The surface that concerns us is a patch of beta strands and adjoining loops on the bleomycin resistance protein from Stenotrophomonas. Our candidate for covering it is a 67-residue minibinder, two helices joined by a loop.

Here is the target: MTALFDRIDTFILPVDDYPAAVAWYAAKLGLQATYVDAGQCLAVLPLAEGASLTLWQRKAGASAVDPRAQAAFPIFATSDAAAALTTLQRRGVRVGELERGDGVVYFRFHDADGNCLEACQTLAC

And here is the starting binder: SSEKEKEKEEMVEQVIEAFAPLFEQAYEKFLAAGGNSEEALAALIKALENLYRHMEKTLRMVNRKYQ

Every structure we discuss, and every gain, loss or tie, is a computational estimate rather than a measurement. In each round, a script makes substitutions in the best binder so far, which we call the template. At the outset, the binder cannot be placed on the target with any certainty.

Round one, K46N+N50I+R53V+K65N, gives a poorer predicted binder. It removes three positive charges from the second helix, but neither version has a reliable position on the target, so contacts cannot explain the result. We keep the starting sequence.

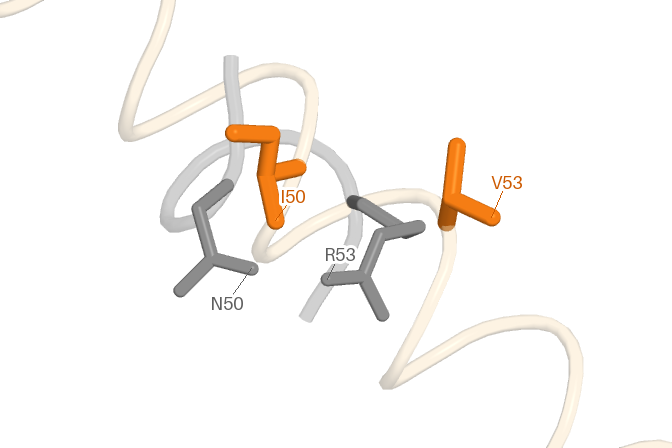
N50I and R53V, with the old binder laid onto the new pose and no target residue near enough to draw; in all close-ups, old side chains are gray, new ones orange and target residues blue. Only one of the repeated predictions is pictured each time, with dashes for its possible hydrogen bonds; only those that persist from model to model count as bonds in the text.

In round two, K8F is predicted to be tolerated, with essentially no change. An aromatic ring replaces a charge early in the first helix, and the binder's placement stays uncertain. Lys8 remains.

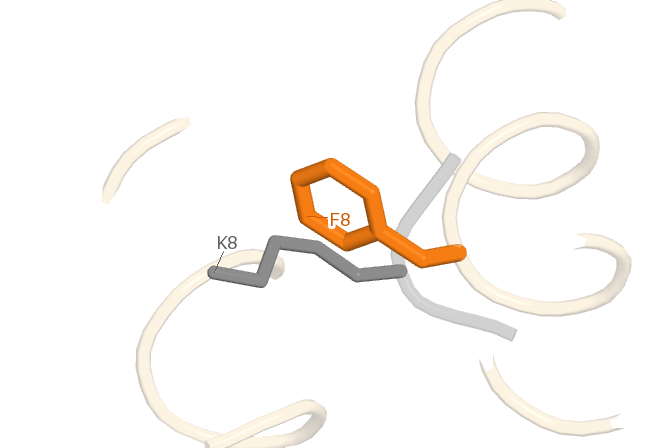
K8F, with no target residue close enough to be drawn.

Round three tries T58N, which is predicted to strengthen binding. The binder now settles into a definite position. Its new Asn58, on the second helix, hydrogen bonds to the target's Thr34 and rests against Tyr35, both in a strand. Asparagine reaches farther than threonine and can both donate and accept hydrogen bonds, which plausibly suits this partly polar spot. This design becomes the template.

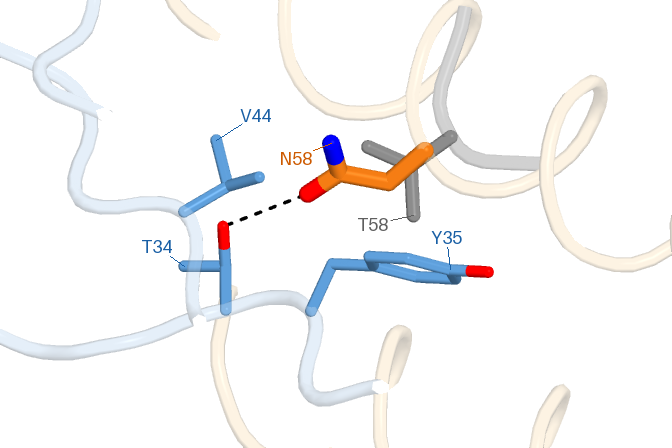
T58N with target residues Thr34, Tyr35 and Val44.

Round four, F19Y+H54Q+N58D+M61W, brings a large predicted loss. In the template, the binder's Phe19 lies against the target's Thr34 and Pro46, and Met61 against its Tyr35. The binder's His54 nestles among the target's Pro46, Ala51 and Ser52 and hydrogen bonds to the backbone of its Gly50. With all three altered, and Asn58 turned into an acid, no dependable complex emerges. We cannot apportion the blame, and the template stands.

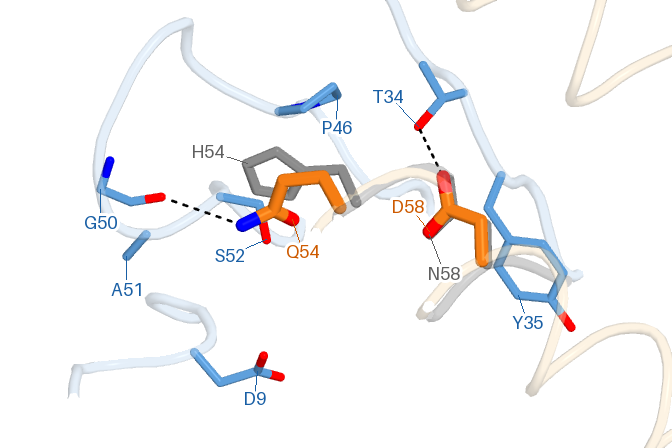
H54Q and N58D with target residues including Thr34, Tyr35, Pro46 and Gly50.

For round five we have F19A+R53F+K57E+M61A, a much poorer predicted binder. The template's Lys57 forms a salt bridge with the target's Asp9, so a glutamate there would be expected to repel. The alanines strip away hydrophobic surface. The binder's Arg53 sits near a like charge, the target's Arg7, but also hydrogen bonds to the backbone of target Gly50, which a phenylalanine side chain cannot do. The binder loses its defined position, and we discard the set.

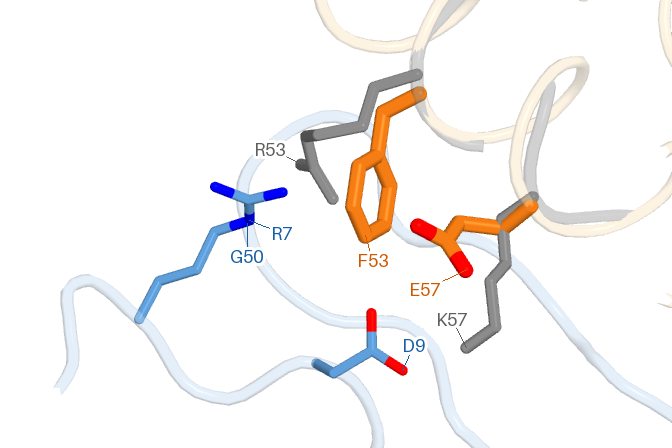
R53F and K57E, laid onto the earlier design's pose, with target residues Arg7, Asp9 and Gly50.

Round six is H54Y alone, and it is predicted to be severely damaging. This one substitution leaves the binder without a trustworthy placement. Tyrosine is longer than histidine and lacks its ring nitrogens, so we can infer that it fails to reproduce the fit beside the target's Pro46 and the hydrogen bond to its Gly50. His54 stays.

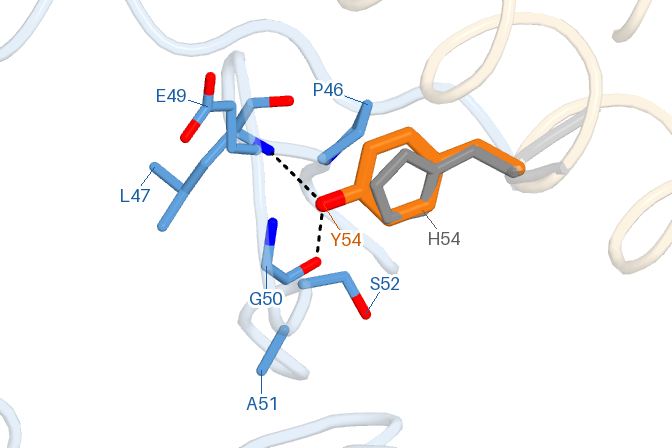
H54Y with target residues including Pro46, Gly50, Ala51 and Ser52.

With I45L, round seven leaves predicted binding about level. Neither hydrophobic side chain makes lasting contact with the target from this point on the second helix, and the template keeps isoleucine.

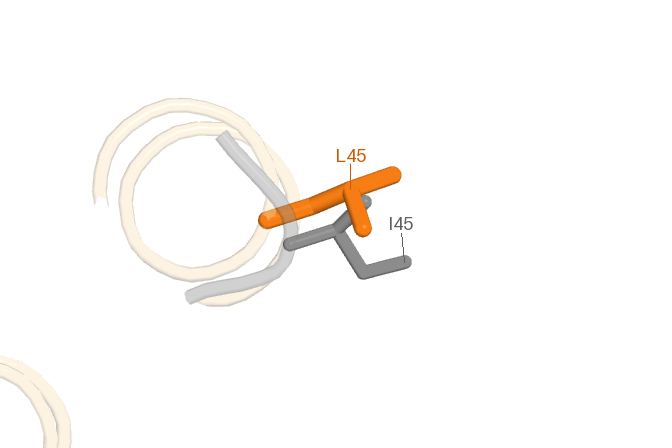
I45L, with no target residue within drawing range.

Round eight combines F19S+L22M+R53K+K65M and is predicted to weaken binding sharply. Serine cannot supply the broad face that the binder's Phe19 presents, and methionine cannot keep the salt bridge from the binder's Lys65 to the target's Asp37. The other two substitutions are milder, one at a Leu22 that only grazes the target. No clear binding arrangement survives, and none of the four is kept.

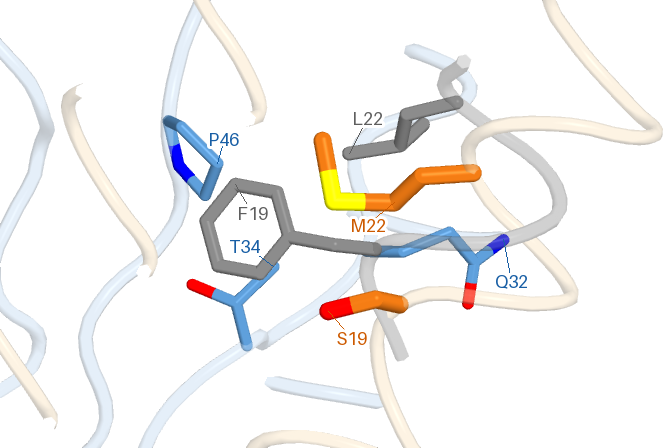
L22M and F19S with target residues Gln32, Thr34 and Pro46.

Round nine, E17A+K46R+A47R+N50Q, yields a predicted gain. The binder's new Arg46 and Arg47 just reach the target's loop, at Glu49 and Ala48 respectively, while position 17 stays clear of the interface. The binder's Asn50 had hydrogen bonded to the backbone of target Leu47, Ala48 and Gly50; Gln50 keeps only the Gly50 bond and still leans on Glu49.

Elsewhere, the binder's Lys57 gains a bond to the backbone of target Asp9, while its Phe19 loses target Pro46 and its Arg53 loses the bond to target Gly50. Extra positive charge near an acidic loop may help, but the contacts are mixed and no substitution is isolated. All four go forward.

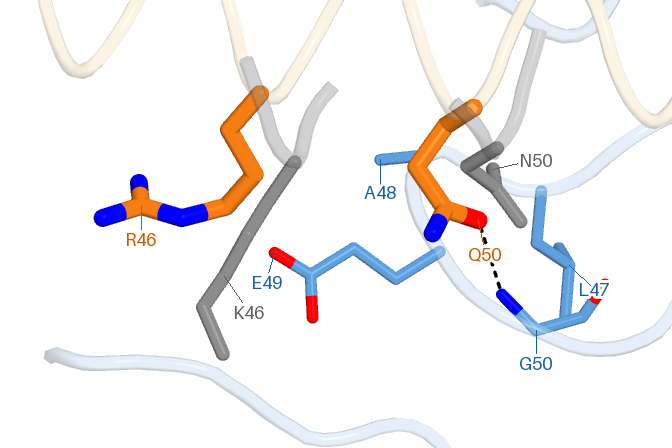
N50Q and K46R with target residues Leu47, Ala48, Glu49 and Gly50.

In round ten, K29R+Q50N+N63D is predicted to be advantageous. The binder's restored Asn50 again bonds to the backbone of target Leu47, Ala48 and Gly50, suggesting that the shorter amide matches this loop well. Its Arg29 brushes the target's Ala48, and its Asp63 makes no persistent contact.

Both Arg46 and Arg47 of the binder now form salt bridges with the target's Glu49, and Phe19 returns to target Pro46. Against that, the binder's His54 and Lys57 give up backbone bonds to target Leu47 and Asp9. The credit belongs to the set, which becomes the template.

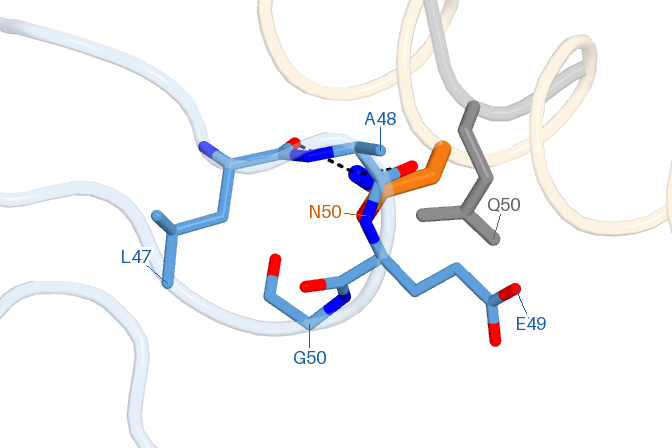
Q50N with target residues Leu47, Ala48, Glu49 and Gly50.

Round eleven makes R46K+R47A+K57R+M61L, and the predicted loss is large. The binder's Arg57 still pairs with target Asp9, and its Leu61 still meets target Tyr35. Positions 46 and 47, however, let go of the target altogether, and the binder's Asn50 loses its bonds to target Leu47 and Gly50. Despite small additions elsewhere, the likeliest reading is a loosened hold on the Glu49 loop. The template is unchanged.

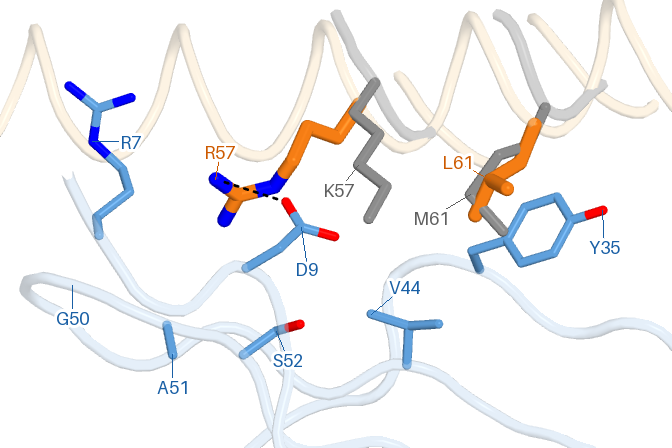
K57R and M61L with target residues including Asp9 and Tyr35.

Round twelve, L22F+R46N+N50Y+H54Y, produces a far poorer predicted binder. Bulky rings replace the binder's Asn50 and His54, which bond to the target's loop backbone, and its Leu22, which lies against target Gln32. The salt bridge from Arg46 is removed as well. The complex is no longer well defined, though H54Y alone sufficed for that earlier. We keep none of these.

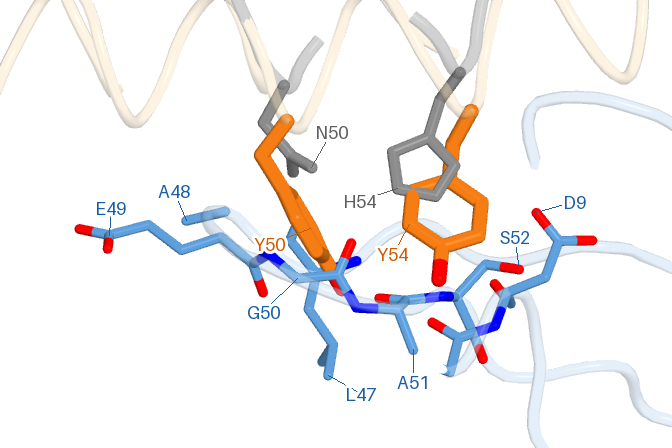
H54Y and N50Y, laid onto the earlier design's pose, with target residues including Leu47, Ala48, Glu49 and Gly50.

In round thirteen, M11Y+V15L+N58G is predicted to weaken binding greatly. The binder's Met11 had rested on the target's Tyr35; Tyr11 instead meets Val36 and bonds to its backbone. Position 15 skims the same strand before and after. The binder's Gly58 loses the bond to target Thr34 and scarcely reaches Tyr35, and glycine also tends to destabilize helices. That makes N58G a reasonable suspect, consistent with round three, and the template holds.

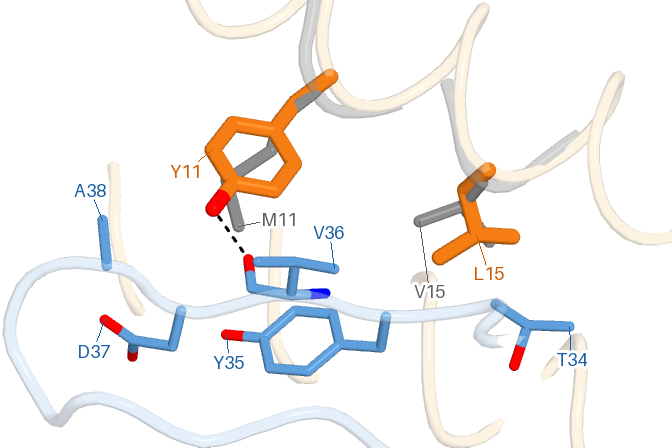
M11Y and V15L with target residues Thr34, Tyr35, Val36, Asp37 and Ala38.

Round fourteen brings M11I+A18L+F19L+H54Y, predicted to be heavily damaging. The binder's small Ala18 sits against target Thr34, where leucine might crowd, and its Met11 and Phe19 contacts are altered too. The placement becomes unreliable, but with H54Y present we learn little about the other three. The variant is dropped.

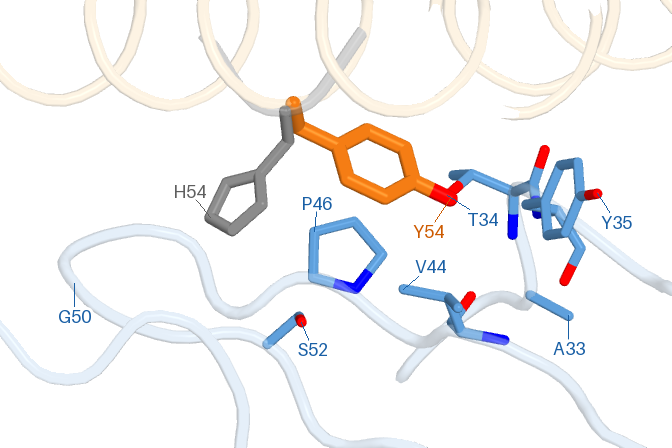
H54Y, laid onto the earlier design's pose, with target residues including Pro46, Gly50 and Ser52.

From F19Y+L22E+H54V+K57E, round fifteen gets a steep predicted loss. Valine cannot make the side-chain hydrogen bond of the binder's His54, and Glu57 would face the target's Asp9 with the same charge. The first helix also gains polar groups where it lay against target Gln32, Thr34 and Pro46. No convincing complex forms, so the template remains.

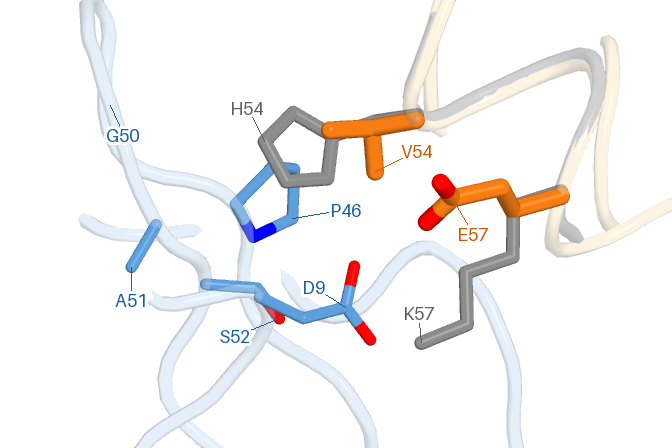
H54V and K57E, laid onto the earlier design's pose, with target residues including Asp9, Pro46 and Gly50.

Round sixteen, F19L+L22V+R47Y+K65E, is a much poorer predicted binder. Two hydrophobic side chains on the first helix shrink, the binder's position 47 loses the charge that paired with target Glu49, and its position 65 turns acidic opposite target Asp37. Any of these could contribute to the loss of a stable placement, and all are set aside.

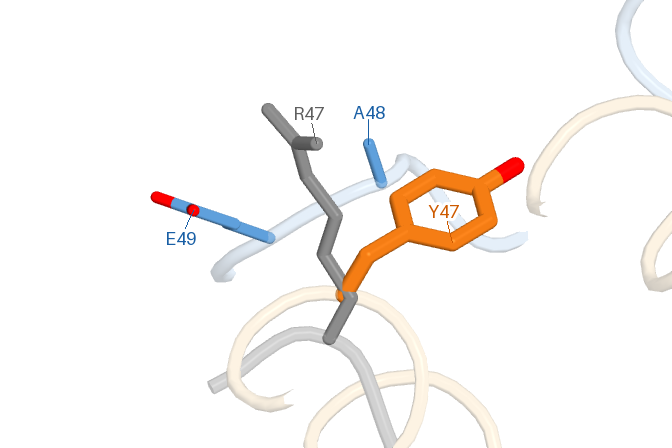
R47Y with target residues Ala48 and Glu49.

Round seventeen tries M11Q+E13K+Q14R+H54D, which is predicted to weaken binding markedly. The binder's positions 13 and 14 stay off the target, and Gln11 trades target Tyr35 for a glancing contact with Val36. The binder's Asp54 keeps target Pro46 but loses Ala51, Ser52 and the bond to Gly50. Its Arg47 also parts from target Glu49, and its Phe19 from Pro46. New bonds from the binder's Lys57 evidently do not compensate. Aspartate seems a poor stand-in for the histidine ring, and we retain the template.

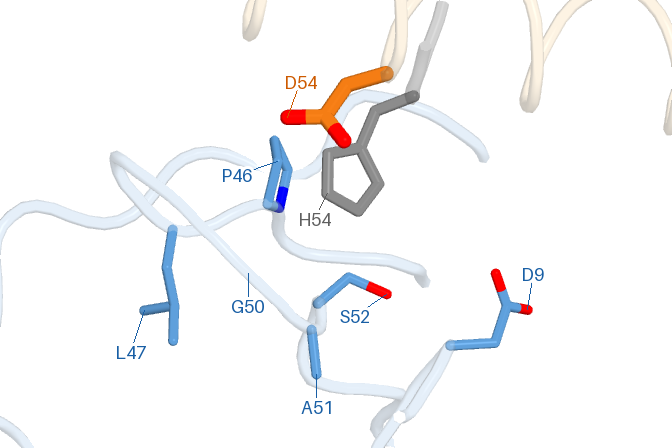
H54D with target residues including Pro46, Gly50, Ala51 and Ser52.

In round eighteen, F19A+R46A+K57P+M61Q is predicted to be very damaging. It removes the binder's charged partners for target Glu49 and Asp9 at positions 46 and 57, weakens the hydrophobic cover on the target's strands, and puts a helix-breaking proline into the second helix. The binder's position becomes uncertain, and the set is rejected.

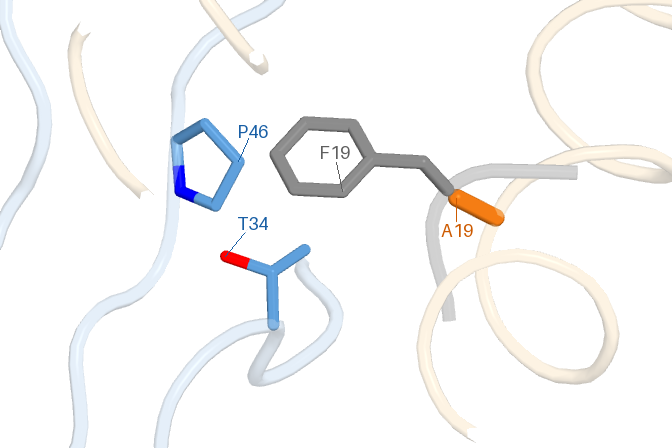
F19A, laid onto the earlier design's pose, with target residues Thr34 and Pro46.

Round nineteen, I16V+L22I+N36G+Y52T, gives a better predicted binder. Where the binder's Leu22 rested on target Gln32, Ile22 lightly touches Gln32, Thr34 and Pro46. The binder's positions 16, 36 and 52 have no regular target contact before or after. Glycine may ease the turn between the helices, but the contacts do not explain the gain. All four are adopted.

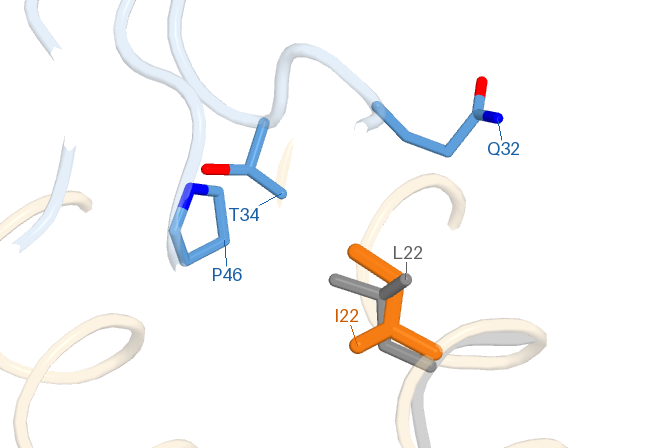
L22I with target residues Gln32, Thr34 and Pro46.

That design is the best overall, a far better predicted binder than the start, with a confidently modelled interface. It carries the substitutions of rounds three, nine, ten and nineteen, with position 50 back at asparagine.

Its sequence is: SSEKEKEKEEMVEQVVAAFAPIFEQAYERFLAAGGGSEEALAALIRRLENLTRHMEKNLRMVDRKYQ

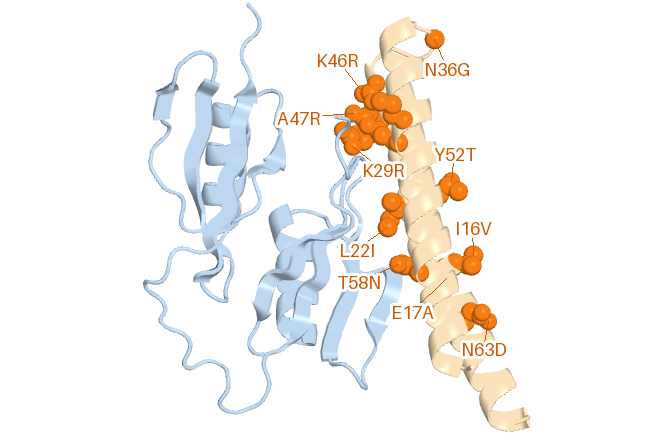
The final complex, with the target pale blue, the binder pale orange and side chains that differ from the start as orange spheres.

So what does this target want? On its strands, around Thr34, Tyr35 and Pro46, the predictions favor hydrophobic cover from the binder's Met11, Ala18, Phe19, Met61 and Val62, with Asn58 supplying a hydrogen bond. Along the target's loop from Leu47 to Ala51, they favor compact hydrogen-bonding side chains, the binder's Asn50 and His54, with its Leu51 against target Ala48. For the target's acids, they favor positive partners: Arg46 and Arg47 for Glu49, Lys57 for Asp9, and Lys65 for Asp37.

The clearest support is for Asn58 and His54, each tested by a single substitution; the rest relies on grouped changes and modelled contacts. The predictions argue against replacing those two, against exchanging Phe19, whose every replacement comes in a losing set, and against removing or reversing the charges that face the target's acids.